Design review: a minibinder against a putative acetyltransferase from Flavobacteriaceae

Target, possibly one domain of a longer protein: MNLVKAAINDNKLLTEITIASKSHWGYSEVEIKKWIPELTITSEYLQKNYVYKLIASDKLVGFFAFIIRSKDTIELDFFFVSQKHIGSGYGAVLMNHFLAKVKELKYHKVFLIADPNAEKFYAKFGFKVTNYKKSNIIGRLLPVMEKTFE
Starting binder, a 93-residue minibinder: MSELEKVISELEELLEDEEKLKSMTADDFVSAVFSAMGKAFEGDLSSSAFEEYWEAGERMVRLMEKYNLNTYEGRRAALREFLEYVKRMEASQ

Predicted starting complex, target first:
């Protein structure tokens, strides 16, 4: 099992994983179509940001992407498990690898804007809600969650 | 008490708590194991501590491939085997 930096040509594959995950959690095709620009991972994004794939038993089980926001703070921008691996514990494996990478890089704060379906998952890893942002869906709020190290 | 002894104690308590172990999802189970390991290495910045944490993660993934963590029996078997791994790690220090 390896955490592997994504290559420039992974853009289509990672976009497919992201969109499939949204469909798995029950979002409609109409909603997903509205989100396609935000869910599309481009070659440019892969060149500019830190994107890692988790490979287990020669299979891509998930990926994460993060953005350095300051010398002390990282934003977790993408965090997705391959659809066929959802519910098998690989989300926790992926999060463990992300948090280990953050500690290796010596950052002290991580924040993210969570899908509401994922709030409980992130909370298990010590993320706490600090704010809410509006979604494009009326009445839907996205929790802003933070974890501090040390 | 060493940090690994604390992890062993926490995971042994989980193994003995049959009702909790039965009620967990696969993600709950893996999260609980990694949470226990993370506490042992939180604040320790040595490269050997990061290597041990990473190796424990690799071990858990192999157990996820060996056992069906969506069943109580699979979670129980995986936890027993993971505990043996951590006990060997602790004994080698």
């Amino acid at each position: 099992m390896n955490l592997v930096k994504a290559a420039i040509n992974d853009n289509k594959l990672l976009t497919e994983i992201t969109i499939a995950s949204k469909s798995h959690w029950g979002y409609s095709e109409v909603e997903i179509k509205k989100w396609i620009p935000e869910l599309t991972i481009t070659s440019e994004y892969l060149q500019k940001n830190y994107v890692y794939k988790l490979i287990a038993s020669d299979k891509l089980v998930g990926f994460f992407a993060f953005i350095i926001r300051s010398k002390d703070t990282i934003e977790l921008d993408f965090f997705f498990v391959s659809q066929k691996h959802i519910g098998s514990g690989y989300g926790a494996v992926l999060m463990n690898h992300f948090l280990a990478k953050v500690k290796e890089l010596k950052y002290h704060k991580v924040f993210l804007i969570a899908d509401p379906n994922a709030e409980k998952f992130y909370a298990k890893f010590g993320f706490k809600v600090t704010n809410y942002k509006k979604s494009n869906i009326i009445g839907r709020l996205l929790p802003v969650m933070e974890k501090t190290f040390e | 008490m060493s940090e690994l002894e604390k992890v062993i104690s926490e995971l042994e308590e989980l193994l003995e708590d049959e009702e909790k172990l039965k009620s967990m999802t696969a993600d709950d189970f893996v999260s609980a194991v990694f949470s226990a390991m993370g506490k042992a290495f939180e604040g320790d910045l040595s490269s050997s501590a990061f290597e041990e944490y990473w190796e424990a993660g690799e071990r858990m993934v192999r157990l996820m491939e060996k056992y069906n963590l969506n069943t109580y029996e699979g979670r129980r078997a995986a936890l027993r085997e993971f505990l043996e791994y951590v006990k060997r790690m602790e004994a080698s220090q």

The structures here, and every verdict on binding, come out of computation; no laboratory measurement stands behind them.

The site on the target is a shallow, mostly nonpolar surface with a charged rim. At one end lies the loop Gly87-Ser88-Gly89, which leads into a helix presenting Tyr90, Ala92, Val93, Asn96, His97, Ala100 and Lys103. Phe121, Lys124 and Phe125 come from a second helix, Lys147 from a strand, and Met1 from the chain's start. The binder covers this surface with its helices 3 and 4. In the starting design, helix 3 sets Asp27 and Asp28 against the glycine loop and Lys124, with Phe34 on Val93 and Asn96. Helix 4 lays Trp54, Val61 and Met64 along the target's helix.

Each round below is compared with the incumbent, the best design so far.

1. The replacements are E58L/M64H, both on binder helix 4. In the incumbent, Glu58 rests on target Met1, and Met64 covers Gly89, Tyr90 and Val93. The entry for E58L/M64H lists its predicted effect on binding as unfavorable, and the incumbent stays. The model finds no dependable placement for either new side chain. Histidine is more polar than methionine and may suit this nonpolar patch less well, but the pair cannot be separated.

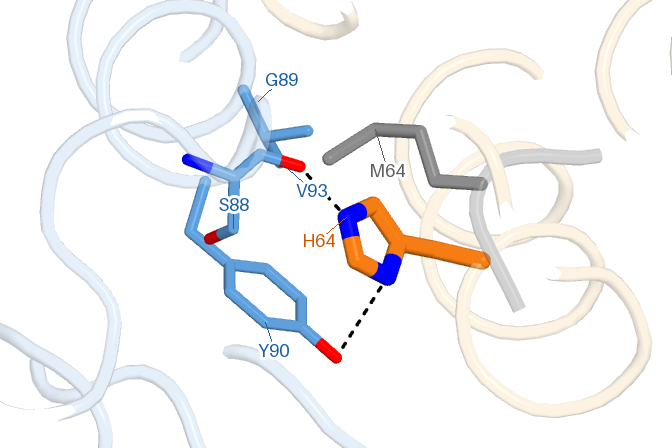
Close-up of M64H beside target Ser88, Gly89, Tyr90 and Val93, with the old side chain gray, the new one orange and the target's residues blue. Only one of the repeated predictions is pictured each time, with dashes for its possible hydrogen bonds; the text counts only contacts that most of the models share.

2. The replacements are L45S/E65R. Leu45, in a loop, has no steady contact; Glu65, on helix 4, hydrogen-bonds to target Ser57. The binder is altered by L45S/E65R, yet its predicted grip on the target is kept about as it was, so the incumbent stays. Arg65 still hydrogen-bonds to Ser57, Ser45 only grazes Lys103, and binder Glu42 gains a salt bridge with Lys147. Position 65 can evidently reach Ser57 with either charge, which may be why so little changes.

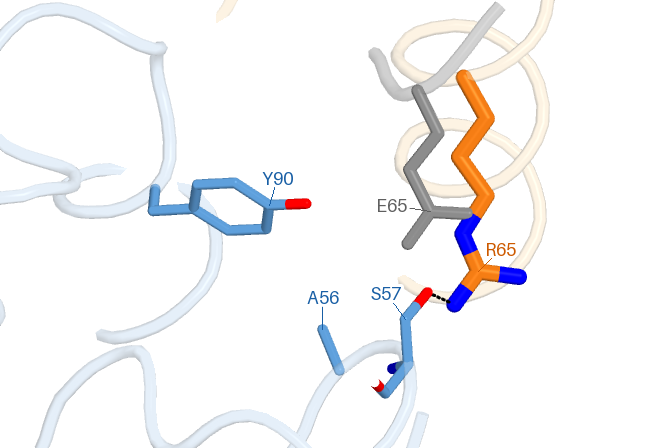
Close-up of E65R with target Ala56, Ser57 and Tyr90.

3. The replacements are D27H/G57A. Asp27, on helix 3, hydrogen-bonds to the backbone of target Gly89; Gly57, on helix 4, has no steady contact. As a result of D27H/G57A, predicted affinity toward the target is lost by a wide margin, and the incumbent stays. Neither new residue settles into a trustworthy position. Histidine lacks aspartate's full negative charge, a likely handicap at the loop, though G57A may share the blame.

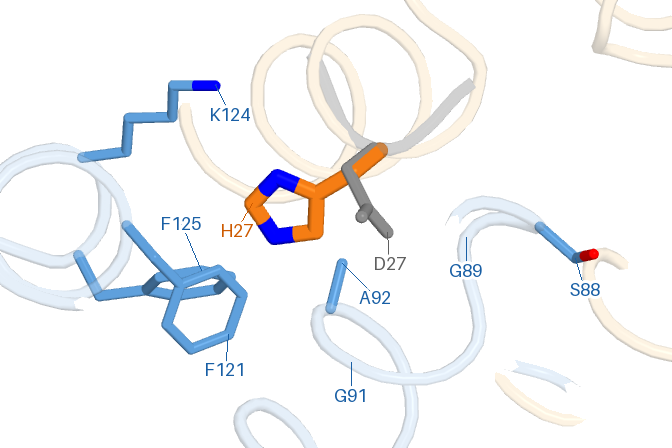
Close-up of D27H, laid onto the earlier design's pose, near target Ser88, Gly89, Gly91, Ala92, Phe121, Lys124 and Phe125.

4. The replacements are D27N/L45I. Asp27 again starts with its hydrogen bond to the Gly89 backbone, and Leu45 with no steady contact. Predicted affinity after D27N/L45I stands far below that of the running best, which remains the incumbent. The modelled pose is too uncertain to assign new contacts. Asparagine is close to aspartate in size but carries no charge, so the missing charge is a reasonable suspect, with L45I not excluded.

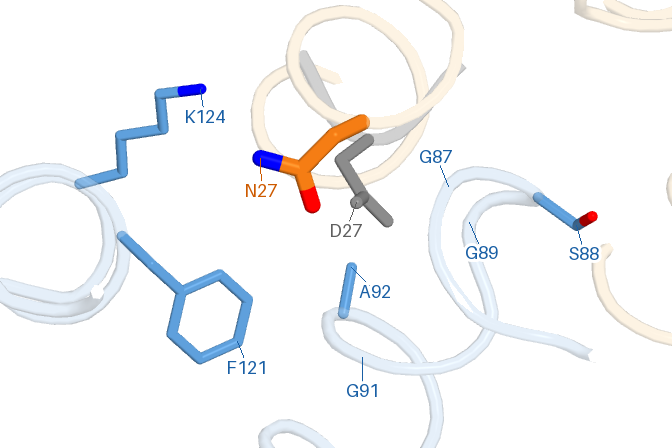
Close-up of D27N, laid onto the earlier design's pose, near target Gly87, Ser88, Gly89, Gly91, Ala92, Phe121 and Lys124.

5. The replacements are F50L/E65W, both on helix 4. Phe50 lies at the edge of the interface, just grazing target Ala100 and Glu104, while Glu65 hydrogen-bonds to Ser57. Evaluated together, F50L/E65W gives a binder predicted to bind more weakly than the running best, so the incumbent stays. Where the new side chains sit is unclear. Tryptophan is much bulkier than glutamate and may crowd the Ser57 area, but that is only a possibility.

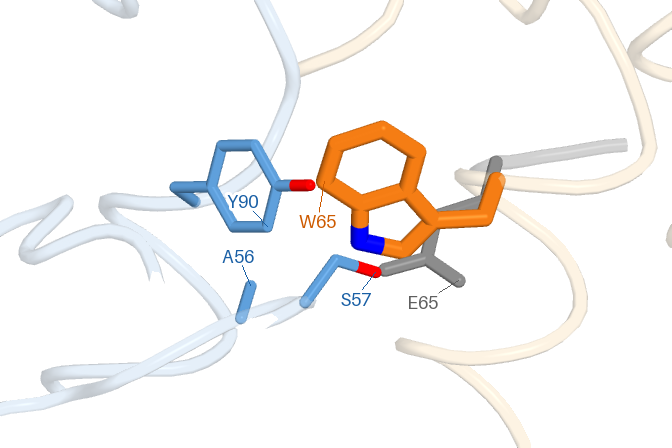
Close-up of E65W with target Ala56, Ser57 and Tyr90.

6. The replacements are F41Y/N70H. Phe41, on helix 3, lies at the margin of target Lys103; Asn70, in a loop, is similarly marginal to Gly87. The entry for F41Y/N70H lists its predicted effect on binding as favorable, and this design becomes the incumbent. Tyr41 stays marginal, while His70 reaches slightly further, to Ser88. Elsewhere, Asp27 gains a hydrogen bond to the Ser88 backbone, Ser35 gains one to the Lys124 backbone, and Phe34 meets Phe125; Glu65 loses Ser57. The benefit appears to come through these shifts, and neither replacement can claim it alone.

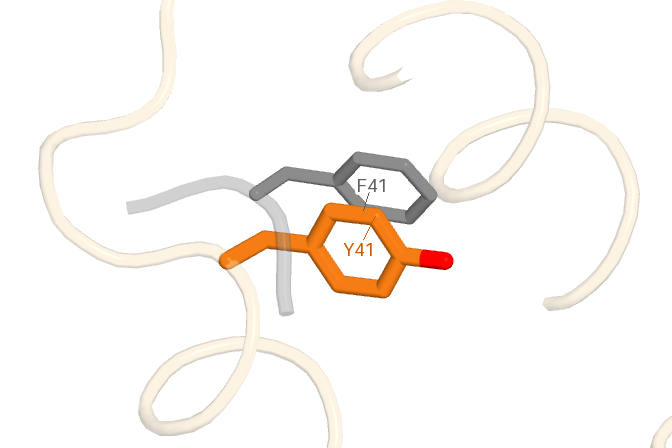
Close-up of F41Y, where no target residue is near enough to be drawn.

7. The replacements are Y41E/E58G. Tyr41 lies lightly against target Lys103, and Glu58 now makes only slight contact with Met1. The binder is altered by Y41E/E58G, and its predicted grip on the target is thereby loosened; the incumbent stays. Glu41 does press on Lys103, and its backbone hydrogen-bonds there. Gly58 leaves only faint contact with Asn2 and His97. Phe34 loses Phe125 and Glu42 loses its salt bridge with Lys147, so the local gain at 41 perhaps fails to repay losses elsewhere.

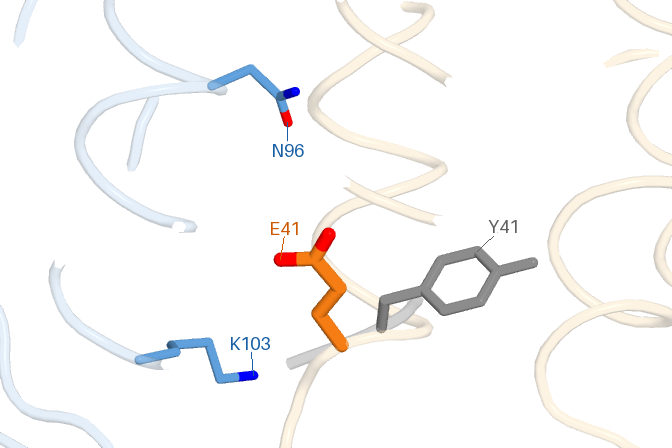
Close-up of Y41E with target Asn96 and Lys103.

8. The replacements are E58D/H70N, the second restoring the starting residue. Glu58 sits lightly by target Met1, and His70 by Gly87 and Ser88. As a result of E58D/H70N, predicted affinity toward the target is lost heavily, and the incumbent stays. Asp58 actually hydrogen-bonds to the Met1 backbone and rests against that residue, so the trouble probably lies elsewhere: Asp27 loses its bond to the Ser88 backbone, and Phe34 loses Phe125. Which replacement causes this is unresolved.

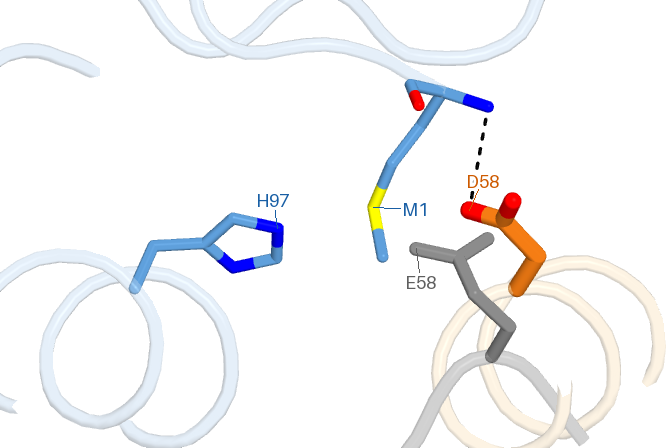
Close-up of E58D with target Met1 and His97.

9. The replacements are D27N/D28E, neighbors on helix 3. Asp27 touches target Gly87 and hydrogen-bonds to the backbones of Ser88 and Gly89; Asp28 forms a salt bridge with Lys124. Predicted affinity after D27N/D28E stands far below that of the running best, and the incumbent stays. No new contact can be read with confidence. One replacement removes a charge and the other keeps it on a longer side chain, so both charge and length may matter here.

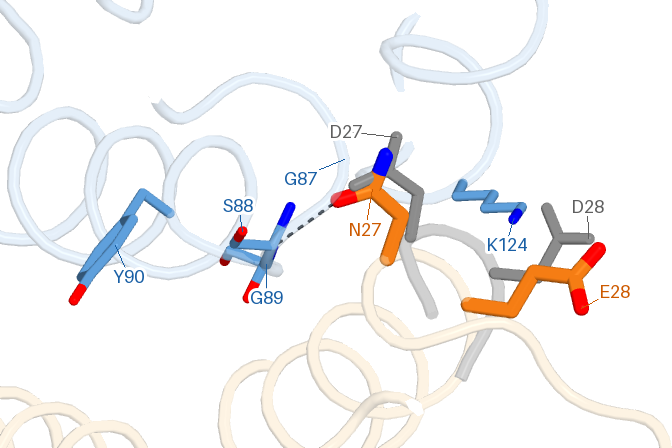
Close-up of D27N and D28E with target Gly87, Ser88, Gly89, Tyr90 and Lys124.

10. The replacements are V30L/H70Q. Val30, on helix 3, lies against target Gly89 and Ala92; His70 brushes Gly87 and Ser88. Evaluated together, V30L/H70Q gives a binder predicted to bind far more weakly than the running best, so the incumbent stays. The model commits to no clear arrangement. Leucine is larger than valine and may not fit so close to the glycine loop, though H70Q could contribute.

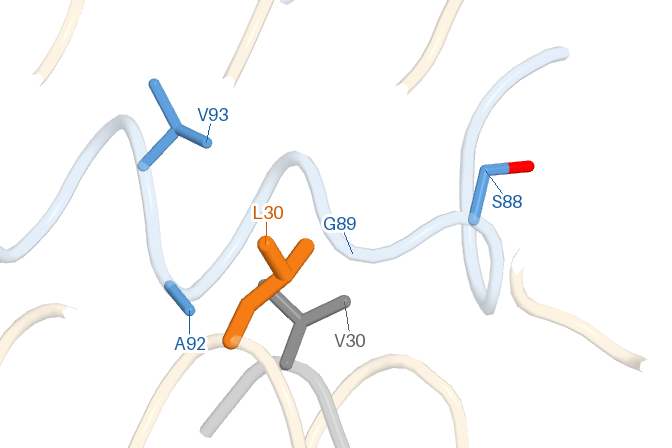
Close-up of V30L with target Ser88, Gly89, Ala92 and Val93.

11. The replacements are W54N/H70S. Trp54, on helix 4, covers target His97, and His70 skims Gly87 and Ser88. The entry for W54N/H70S lists its predicted effect on binding as strongly unfavorable, and the incumbent stays. The new contacts are not dependable enough to describe. Asparagine is small and polar, and cannot replace the broad aromatic surface of tryptophan; that is the likelier cause, but not an isolated one.

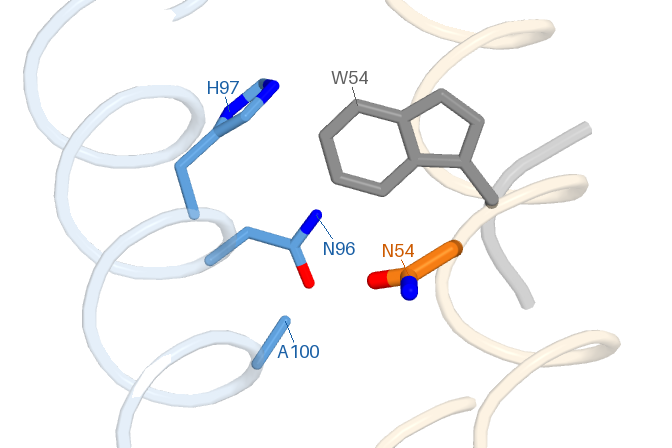
Close-up of W54N with target Asn96, His97 and Ala100.

12. The replacements are D27T/M64I. Asp27 holds the backbones of target Ser88 and Gly89, and Met64 covers Gly89, Tyr90 and Val93. The binder is altered by D27T/M64I, and its predicted grip on the target is thereby greatly loosened; the incumbent stays. Neither position has a reliable new pose. Threonine is polar but uncharged, so the lost charge is again a fair suspicion, shared with the change from methionine to the shorter isoleucine.

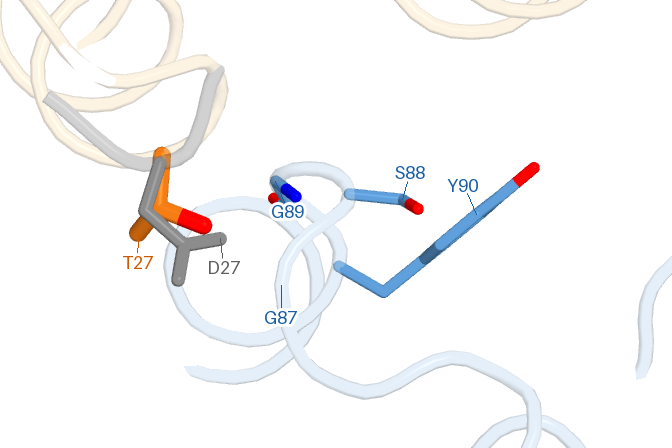
Close-up of D27T, laid onto the earlier design's pose, near target Gly87, Ser88, Gly89 and Tyr90.

13. The replacements are D28E/E65R. Asp28 forms its salt bridge with target Lys124, while Glu65 only skirts Ser57 and Tyr90. As a result of D28E/E65R, predicted affinity toward the target is lost by a large amount, and the incumbent stays. The contacts cannot be resolved. E65R made little difference beside L45S in the starting design, which points toward D28E, perhaps because of its extra length; the changed background keeps this short of proof.

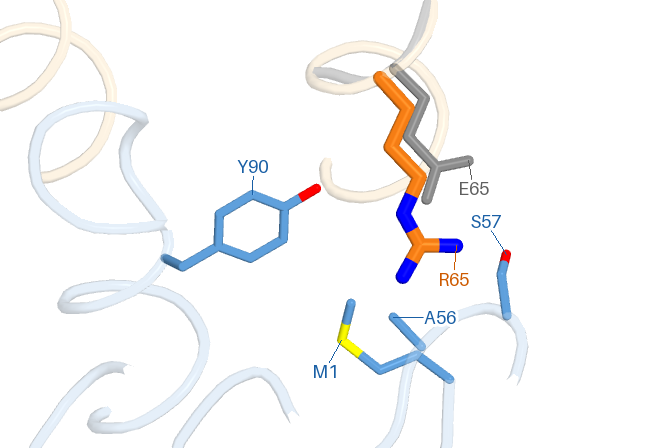
Close-up of E65R, laid onto the earlier design's pose, near target Met1, Ala56, Ser57 and Tyr90.

14. The replacements are G38A/R80K. Gly38, on helix 3, and Arg80, on helix 5, both lack steady target contact. Predicted affinity after G38A/R80K stands far above that of the running best, and this design becomes the incumbent. Neither new residue makes steady contact either. The Gly43 backbone gains a hydrogen bond to Lys103, while Ser35 loses its bond to the Lys124 backbone. That exchange does not explain so large a gain.

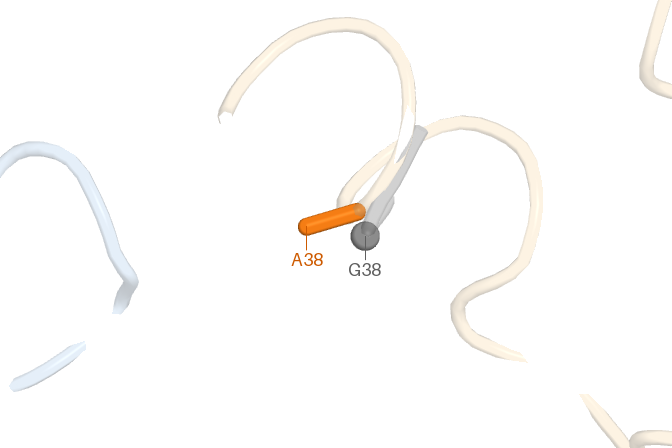
Close-up of G38A, where no target residue is near enough to be drawn.

15. The replacements are D27N/S35D, both on helix 3. Asp27 keeps its bonds to the backbones of target Ser88 and Gly89, and Ser35 lies against Phe125. Evaluated together, D27N/S35D gives a binder predicted to bind far more weakly than the running best, so the incumbent stays. The new side chains have no trustworthy placement. The pair removes a charge at the loop and sets one beside an aromatic ring, and either could plausibly hurt.

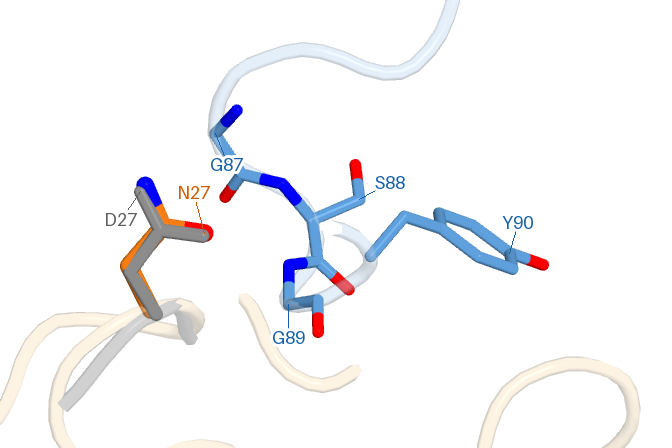
Close-up of D27N, laid onto the earlier design's pose, near target Gly87, Ser88, Gly89 and Tyr90.

16. The replacements are V30A/R59F. Val30 lies against target Gly89, and Arg59, on helix 4, has no steady contact. The entry for V30A/R59F lists its predicted effect on binding as favorable, and this design becomes the incumbent. Ala30 still rests on Gly89, Phe59 touches nothing steadily, and the Gly43 backbone loses its bond to Lys103. The smaller alanine may simply sit more easily by the loop, but the contacts do not settle the matter.

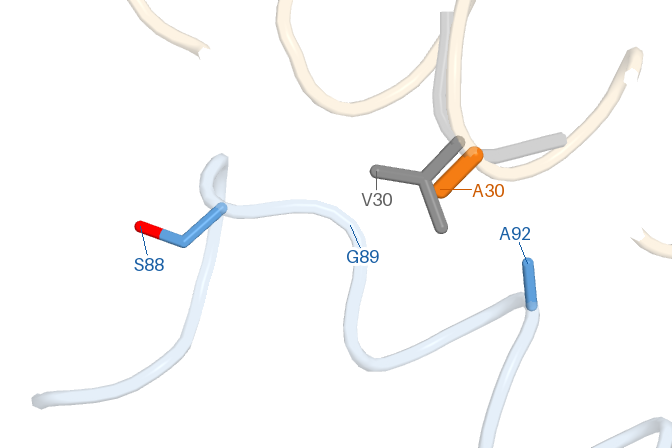
Close-up of V30A with target Ser88, Gly89 and Ala92.

17. The replacements are F50E/G57S, both on helix 4. Phe50 lies on target Ala100, and Gly57 comes marginally close to Asn96. The binder is altered by F50E/G57S, and its predicted grip on the target is thereby tightened; this design becomes the incumbent. Neither new residue keeps steady contact. Instead, Tyr41 now covers Ala100 and Lys103, and the Phe34 backbone hydrogen-bonds to Asn96, while Tyr53 loses Asn96 and His70 loses Ser88. Tyr41 may be taking over the surface Phe50 leaves.

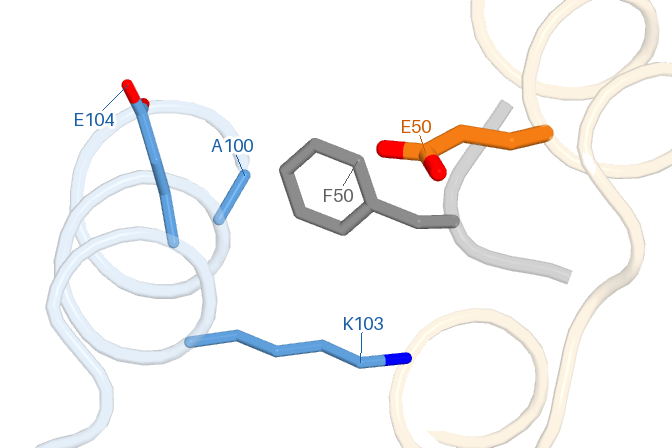
Close-up of F50E with target Ala100, Lys103 and Glu104.

The best design overall is this last incumbent, predicted to bind far better than the start. It carries V30A, G38A, F41Y, F50E, G57S, R59F, N70H and R80K.

Final binder: MSELEKVISELEELLEDEEKLKSMTADDFASAVFSAMAKAYEGDLSSSAEEEYWEASEFMVRLMEKYNLHTYEGRRAALKEFLEYVKRMEASQ

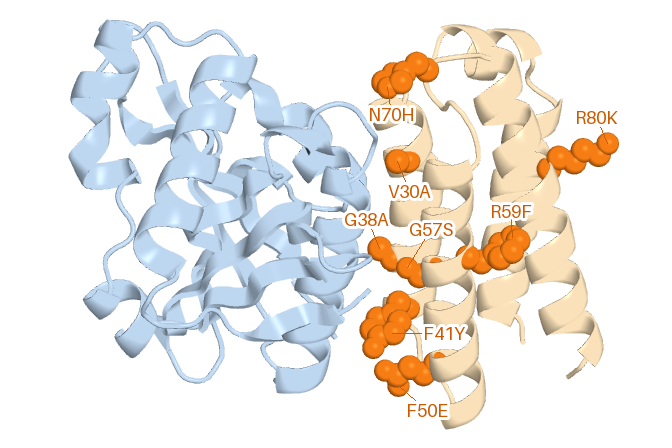
The whole final complex, with the target pale blue, the binder pale orange, and the side chains that differ from the start shown as orange spheres.

What this target wants, as far as the predictions favor anything, begins at its glycine loop. They favor aspartate at binder position 27, bonded to the backbones of Ser88 and Gly89: asparagine, histidine and threonine all accompany large losses, though always with a partner. They also favor aspartate at 28, facing Lys124, since the longer glutamate fares badly in both its pairings. At 30, beside Gly89, small alanine is in the best design and larger leucine in a poor one.

Along the target's helix, the predictions favor nonpolar bulk: Trp54 over His97 and Ala100, Met64 over Gly89, Tyr90 and Val93, and Phe34 over Ala92, Val93, Asn96 and Phe125. Asparagine at 54, and histidine or isoleucine at 64, come only with losses. Tyr41 suits Ala100 and Lys103 in the final model, and glutamate there does worse alongside E58G. Glu58 is best kept near Met1, as leucine, glycine and aspartate all appear in weaker designs. Glu42 meets Lys147 at the rim.

Elsewhere the evidence is thinner. His70 is worth keeping, although its own contacts are slight and its replacements were never tried alone. Position 65 tolerates arginine in one setting but not in another. Positions 38, 50, 57, 59 and 80 changed in improving pairs without direct contacts that explain the gains, so testing each separately is the natural next step. Above all, the predictions advise against removing the charge at 27, lengthening 28, or trading the tryptophan at 54 for something small and polar.